Researcher: The target is protein K3 from vaccinia virus: MLAFCYSLPNAGDVIKGRVYEKDYALYIYLFDYPHSEAILAESVKMHMDRYVEYRDKLVGKTVKVKVIRVDYTKGYIDVNYKRMCRHQ

The starting nanobody, numbered sequentially along its chain, is: EVQLVESGGGVVQPGGSLRLSCAASGFTDSINAMYWYRQAAGIERELIASILESGKLEYVDSVKGRFTISRDNSENTMYLQMNSLRAEDTGLYYCAADVVYKSKLDKYWGQGTLVTVSS

Folding the sequences together gives this model.
Amino acid sequence: MLAFCYSLPNAGDVIKGRVYEKDYALYIYLFDYPHSEAILAESVKMHMDRYVEYRDKLVGKTVKVKVIRVDYTKGYIDVNYKRMCRHQ
Amino acid sequence: EVQLVESGGGVVQPGGSLRLSCAASGFTDSINAMYWYRQAAGIERELIASILESGKLEYVDSVKGRFTISRDNSENTMYLQMNSLRAEDTGLYYCAADVVYKSKLDKYWGQGTLVTVSS
């Protein structure tokens, strides 16, 4: 069985992706890690009014995010946009 | 929505070459990554080559050095150049695309093009 090895980022990495929405949370489609699921951790448990405003500003955009946590078994990734605050 | 149509499959002898094309239409500006998969009879579809949004190219070990994925954004077309073909390369070849459109992530698939490598 030939398996395409899933590479995963490491905690602390700064990487690019495109923002999308799923189940009232924001996720990042990671350009170099397309097989992973990356959730924008700061969008979880936001008050709905705050979430809608945050979503509308970010969805569809390309952003840099910092990797906070990686589940190496399932390929789930927590990332943060706000803690990036050095921009780009 | 995005539509993908493969072409270029055919019958070829071992050691021969084929070039597959995958023409994309619809919301093509929203395509992020594109892929080639292949499926041999009775086996699950396997990823064999990727061209990522960044331009990074990835290949499964069994095709490295023989297959080359490329993309022409002006024509919204992805290619797979297959050289030094072997009998085990026989199968149905699919293109796929990851698309972020209207805040949703979806994967789209073509219908496949058949490659047969036989004497």

Modeller: All structures and outcomes here are computed predictions, with none measured in an experiment.

Researcher: What happens with Y35R in CDR1, together with L52N and S54Y in CDR2?

Modeller: This candidate ranks far worse than the starting design, which remains the reference. Originally, binder Tyr35 rests against target His35, Leu52 lies on target Asp32 and Pro34, and Ser54 hydrogen-bonds to that aspartate. The replacements change charge, polarity and size across this patch. No reliable pose emerges, so I cannot say which does the harm.

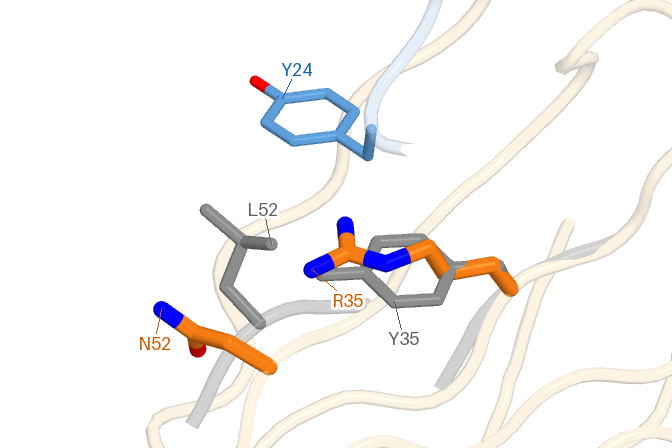
Y35R and L52N are shown with target Tyr24, the old binder overlaid on the new pose, with old side chains gray, new ones orange and target residues blue. These views use one predicted model apiece and draw its polar contacts as dashes; the text counts only contacts that most of the models share.

Researcher: How about N32S and A33S in CDR1, with E53Y in CDR2?

Modeller: It ranks about level with the reference and is not kept. Target Arg18 loses its hydrogen bond from binder Asn32 and its salt bridge with Glu53, although Ser32 and Tyr53 still touch target Tyr29 and Phe31, respectively. Meanwhile, binder Ser33 hydrogen-bonds to Tyr29, which alanine only grazes. The gain may offset the losses.

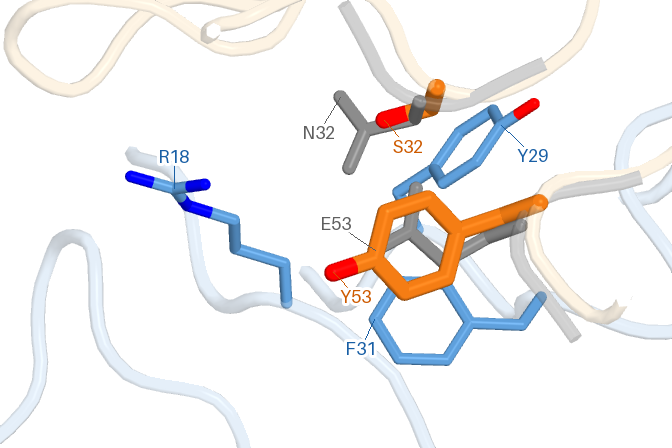
N32S and E53Y are shown with target Arg18, Tyr29 and Phe31.

Researcher: And L52R, combined with D98W and V100D in CDR3?

Modeller: That ranks far worse. In the reference, binder Asp98 hydrogen-bonds to target Tyr29, while Val100 sits against target Arg18 and Tyr29. The candidate puts charges in place of the nonpolar Leu52 and Val100, and a bulky ring in place of Asp98. Any of these could disturb the fit, but the pose is too uncertain to tell.

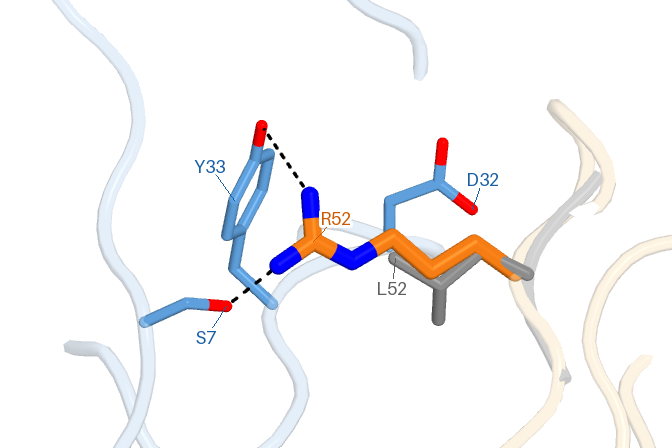
L52R appears with target Ser7, Asp32 and Tyr33, the old binder overlaid on the new pose.

Researcher: What do N32F, Y35N and K56N do?

Modeller: Together they rank far worse, with no dependable placement on the target. Binder Lys56, in CDR2, has no lasting contact to lose. Suspicion therefore leans toward CDR1, where phenylalanine cannot supply Asn32's hydrogen bond to target Arg18, and asparagine removes the ring that meets target His35.

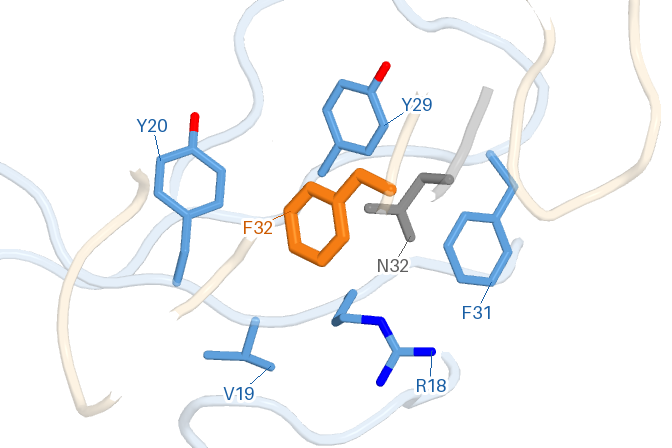
N32F is shown with target Arg18, Val19, Tyr20, Tyr29 and Phe31.

Researcher: Suppose the replacements are E53R, K56R and V100L.

Modeller: The candidate ranks worse. Binder Arg53 still touches target Phe31, but puts a positive charge beside target Arg18, where glutamate forms a salt bridge. The hydrogen bonds from binder Asn32 and Ser54 also disappear. Leu100 adds contact with target Tyr20, and Arg56 only brushes target Ser7 and Asp32. Repulsion and lost hydrogen bonds plausibly outweigh the gains.

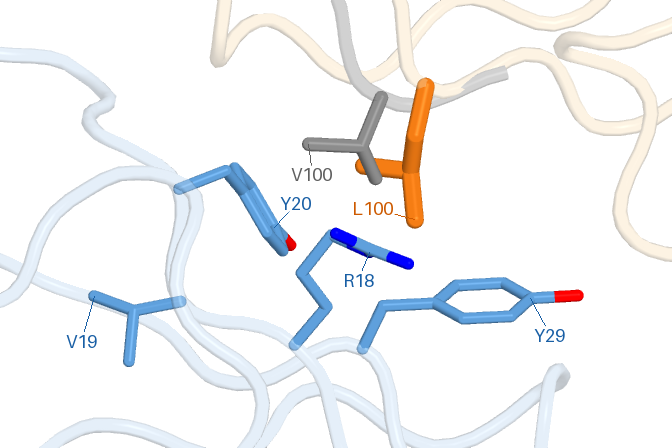
V100L is shown with target Arg18, Val19, Tyr20 and Tyr29.

Researcher: How does S50M with L52Y and D98M fare?

Modeller: Far worse than the reference. Binder Ser50, in CDR2, hardly reaches target Phe4, but Leu52 already fits against target Asp32 and Pro34, so enlarging both may crowd that area. Methionine also cannot reproduce Asp98's hydrogen bond to target Tyr29. Without a trustworthy pose, these remain possibilities.

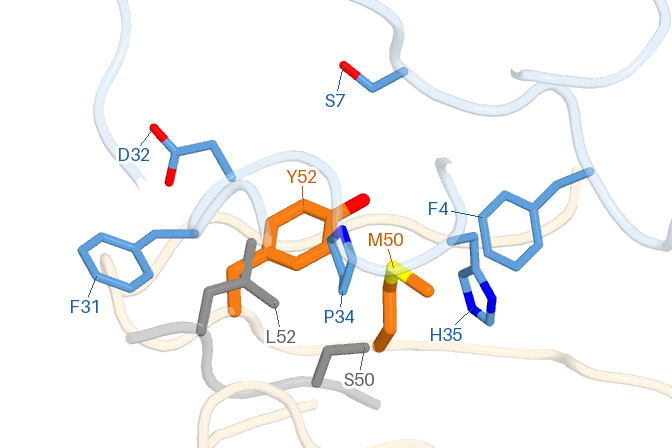
L52Y and S50M appear with target Phe4, Ser7, Phe31, Asp32, Pro34 and His35.

Researcher: What about E53W and S54R, plus K104R in CDR3?

Modeller: This ranks far worse, and its new contacts cannot be assigned reliably. K104R preserves the charge at a position that only skims target Tyr20 and Glu21. The bulky CDR2 replacements seem likelier causes, since they remove both the glutamate paired with target Arg18 and the serine bonded to target Asp32.

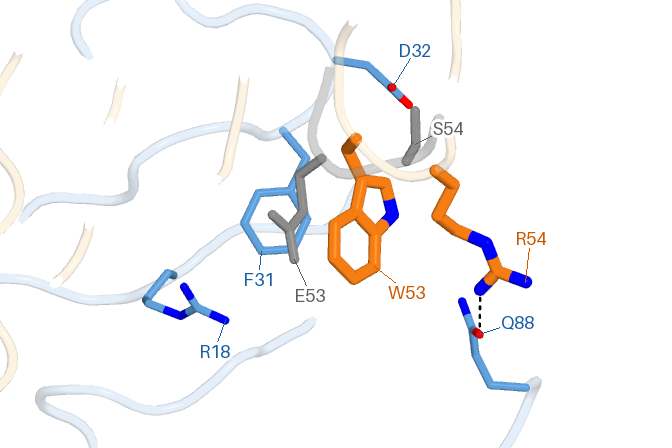
E53W and S54R are shown with target Arg18, Phe31, Asp32 and Gln88.

Researcher: And E58I in CDR2 with L105I in CDR3?

Modeller: The pair ranks worse. Binder Ile58 keeps contact with target Phe4 and adds Cys5, while Ile105 meets target Tyr20 and Tyr29 as leucine does. However, the backbone hydrogen bond with target Glu21 moves from binder Ser103 to Lys102, Ser103 leaves target Val59, and Asn32 loses its bond to target Arg18. Isoleucine branches closer to the backbone and might shift CDR3, though this pair cannot establish that.

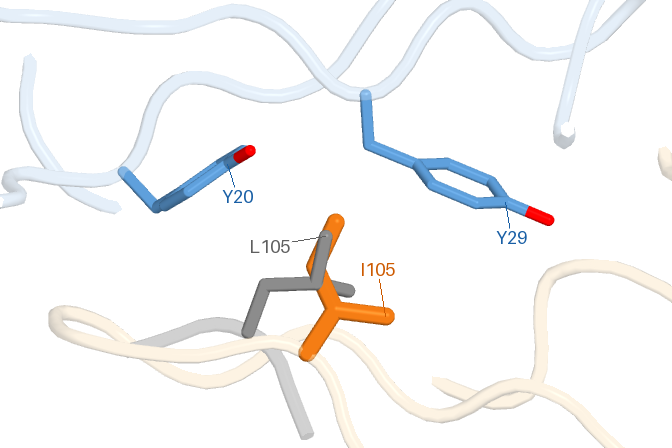
L105I is shown with target Tyr20 and Tyr29.

Researcher: What does E53Y do alone?

Modeller: The ranking is essentially unchanged, so the starting design stays the reference. Binder Tyr53 retains contact with target Phe31 but gives up the salt bridge to target Arg18. That bridge appears dispensable, at least when an aromatic ring can lie against the phenylalanine.

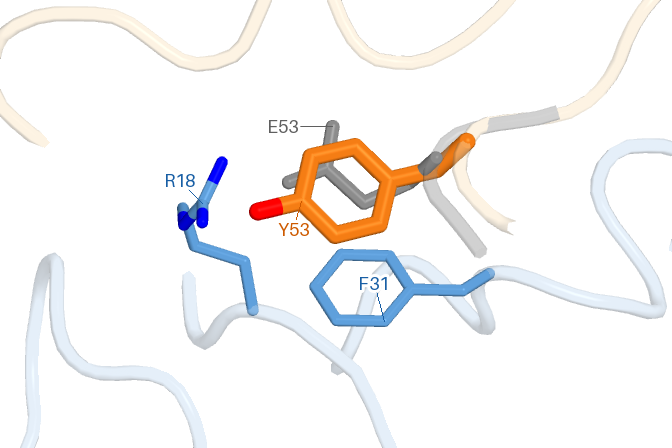
E53Y is shown with target Arg18 and Phe31.

Researcher: How about N32L with A33T?

Modeller: This ranks better and becomes the reference. Binder Leu32 trades the hydrogen bond to target Arg18 for packing against it, and still touches target Tyr29. Thr33 goes beyond alanine's faint contact, hydrogen-bonding to Tyr29 and resting on target Pro34. Threonine's hydroxyl and methyl groups seem suited to that mixed surface, though the credit belongs to the pair. Binder Val100 also shifts from target Tyr29 to Tyr20.

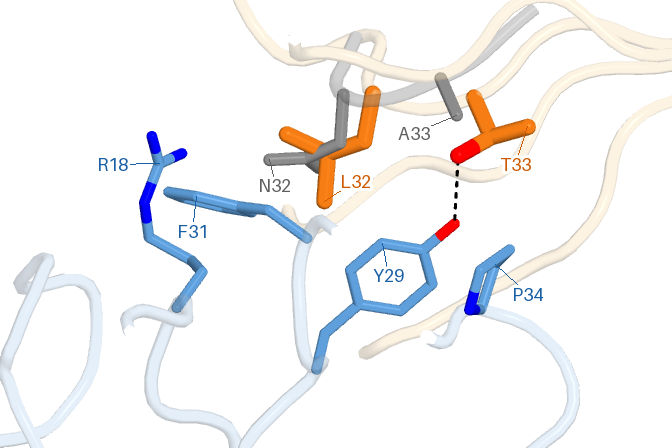
N32L and A33T appear with target Arg18, Tyr29, Phe31 and Pro34.

Researcher: From there, what do L32V, Y35N and S50D give?

Modeller: A candidate that ranks far worse and has no convincing pose. Valine shortens the side chain touching target Arg18 and Tyr29, and aspartate adds charge where binder Ser50 has no stable partner. The ring against target His35 is lost again. That recurring loss suggests binder Tyr35 matters, although other replacements always accompany it.

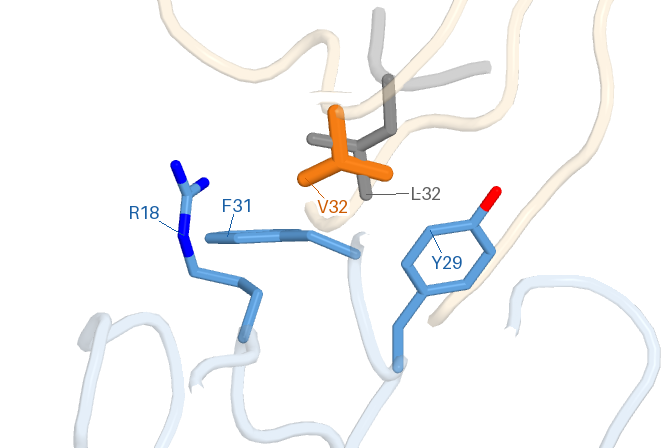
L32V is shown with target Arg18, Tyr29 and Phe31.

Researcher: What about S54H by itself?

Modeller: It ranks worse. Binder His54 leans on target Phe31 and gives up serine's hydrogen bond to target Asp32, while framework Leu47 loses contact with target Tyr6. Since this replacement stands alone, it suggests that a small hydroxyl beside the aspartate is worth more than extra ring contact.

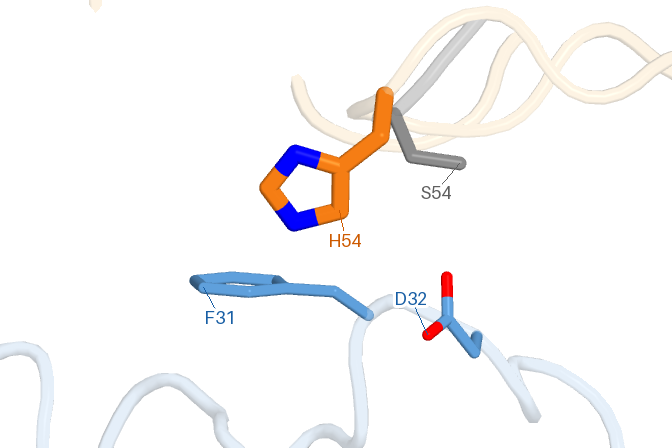
S54H is shown with target Phe31 and Asp32.

Researcher: And E58S?

Modeller: There is no real change in rank, and it is not carried forward. Binder Glu58 only grazes target His35, whereas serine contacts target Phe4. Binder Lys56 gains a salt bridge to target Asp32, but Glu53 and Val100 lose their contacts with target Phe31 and Tyr20, respectively. These shifts may cancel.

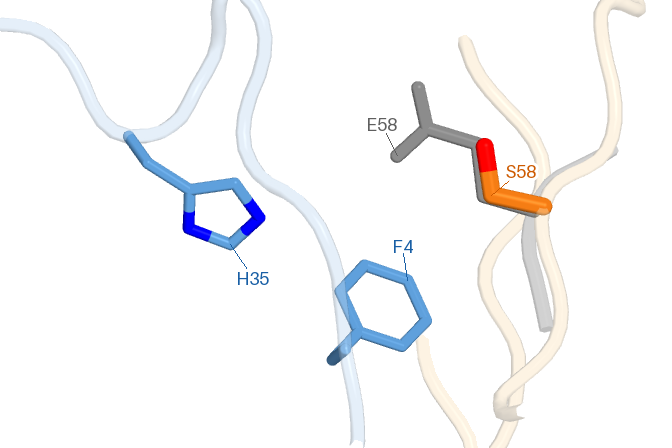
E58S is shown with target Phe4 and His35.

Researcher: How do E53Y, V100I and K102G fare together?

Modeller: They rank slightly better, and all three enter the reference. Binder Tyr53 keeps the contact with target Phe31 and hydrogen-bonds to target Arg18, although Leu32 loses touch with that arginine. Ile100 reaches target Tyr29 as well as valine's partners, Arg18 and Tyr20. In the same loop, Gly102 brushes target Val59 and Gly60, where lysine has no persistent contact. Fuller packing may help, but the small gain cannot be assigned to one replacement.

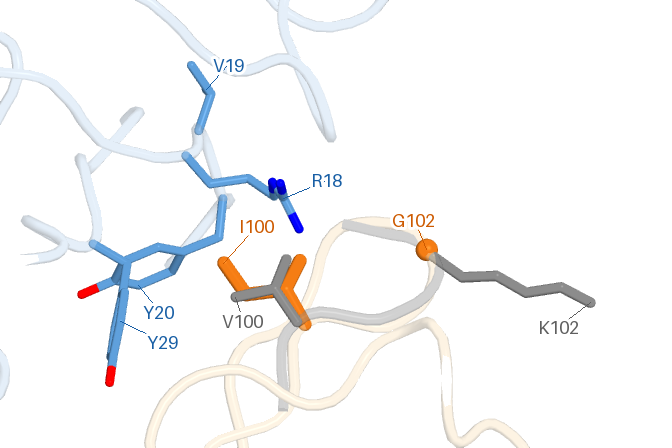
V100I and K102G appear with target Arg18, Val19, Tyr20 and Tyr29.

Researcher: What happens with T33D and L105Y?

Modeller: The result ranks far worse. Binder Asp33 still hydrogen-bonds to target Tyr29 and now lies against it, but loses threonine's contact with target Pro34. Tyr105 keeps leucine's partners, target Tyr20 and Tyr29. Despite new polar contacts elsewhere, binder Tyr35 leaves target His35 and Leu52 leaves target Asp32. A charge in this largely nonpolar patch, or the larger ring, may unsettle the packing.

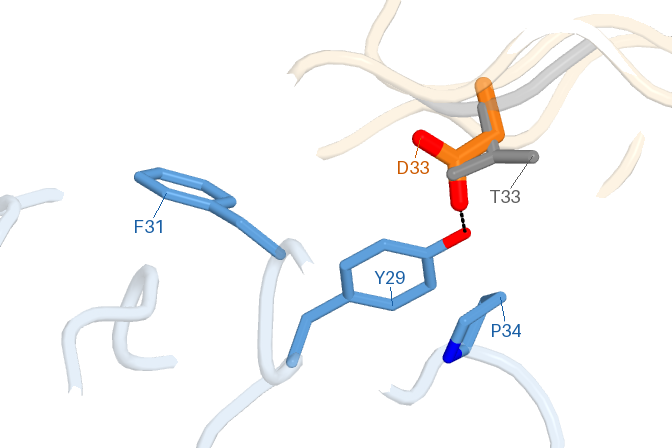
T33D is shown with target Tyr29, Phe31 and Pro34.

Researcher: What does E58I do on its own?

Modeller: It ranks slightly better and joins the reference. Neither side chain holds a steady contact with the target here, so the contacts do not explain the gain. The result points toward L105I as the problem in the earlier pair, though the surrounding sequence differs.

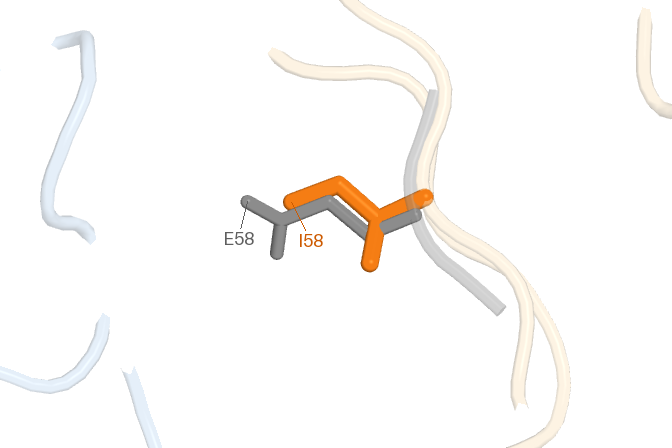
E58I is shown with no target residue near enough to draw.

Researcher: And L32Q?

Modeller: It ranks about the same, so leucine stays. Binder Gln32 preserves the contact with target Tyr29 and both touches and hydrogen-bonds to target Arg18. Tyr53 also gains a bond to the backbone of target Gln88. The cost of taking water away from a polar amide may offset the added contacts.

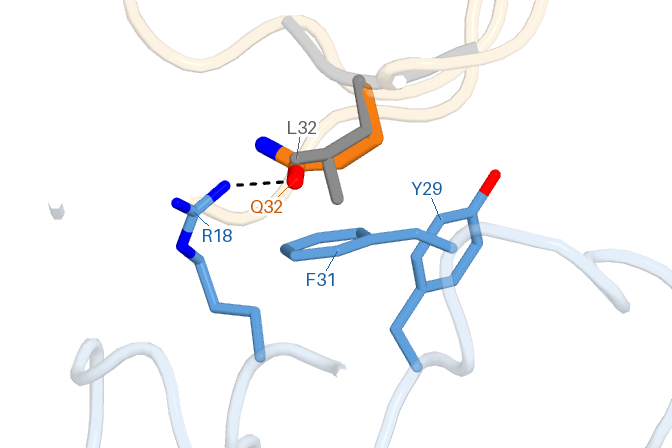
L32Q is shown with target Arg18, Tyr29 and Phe31.

Researcher: Which design is best overall?

Modeller: The one carrying N32L, A33T, E53Y, E58I, V100I and K102G. It ranks far better than the start, and its interface is predicted with confidence.

Its sequence is: EVQLVESGGGVVQPGGSLRLSCAASGFTDSILTMYWYRQAAGIERELIASILYSGKLIYVDSVKGRFTISRDNSENTMYLQMNSLRAEDTGLYYCAADVIYGSKLDKYWGQGTLVTVSS

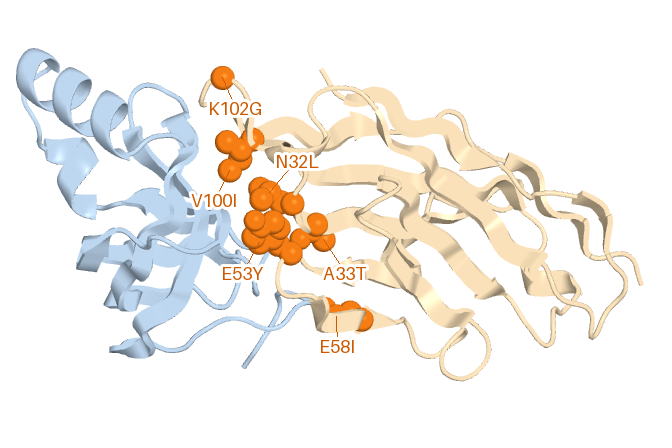
The whole final complex shows the target in pale blue and the binder in pale orange, with side chains that differ from the start as orange spheres.

Researcher: What does this target want from a binder?

Modeller: The predictions favor nonpolar packing and well-placed hydrogen bonds around target Tyr29. Binder Thr33 and Asp98 hydrogen-bond to it, while Leu32, Ile100 and Leu105 surround it, the latter two also covering target Tyr20. Binder Ser103 adds a backbone pairing with target Glu21.

On the neighboring patch, they favor keeping binder Tyr35's ring against target His35, Leu52 against target Asp32 and Pro34, and the small Ser54 bonded to Asp32. Binder position 53 accepts glutamate or tyrosine beside target Arg18 and Phe31, and position 32 accepts leucine or glutamine.

They disfavor bulk at binder position 54, positive charge beside target Arg18, new charges at binder positions 33, 52 and 100, and replacing Tyr35, Leu52, Asp98 or Leu105. Only the warning about position 54 has support from a lone replacement, so the others are more tentative.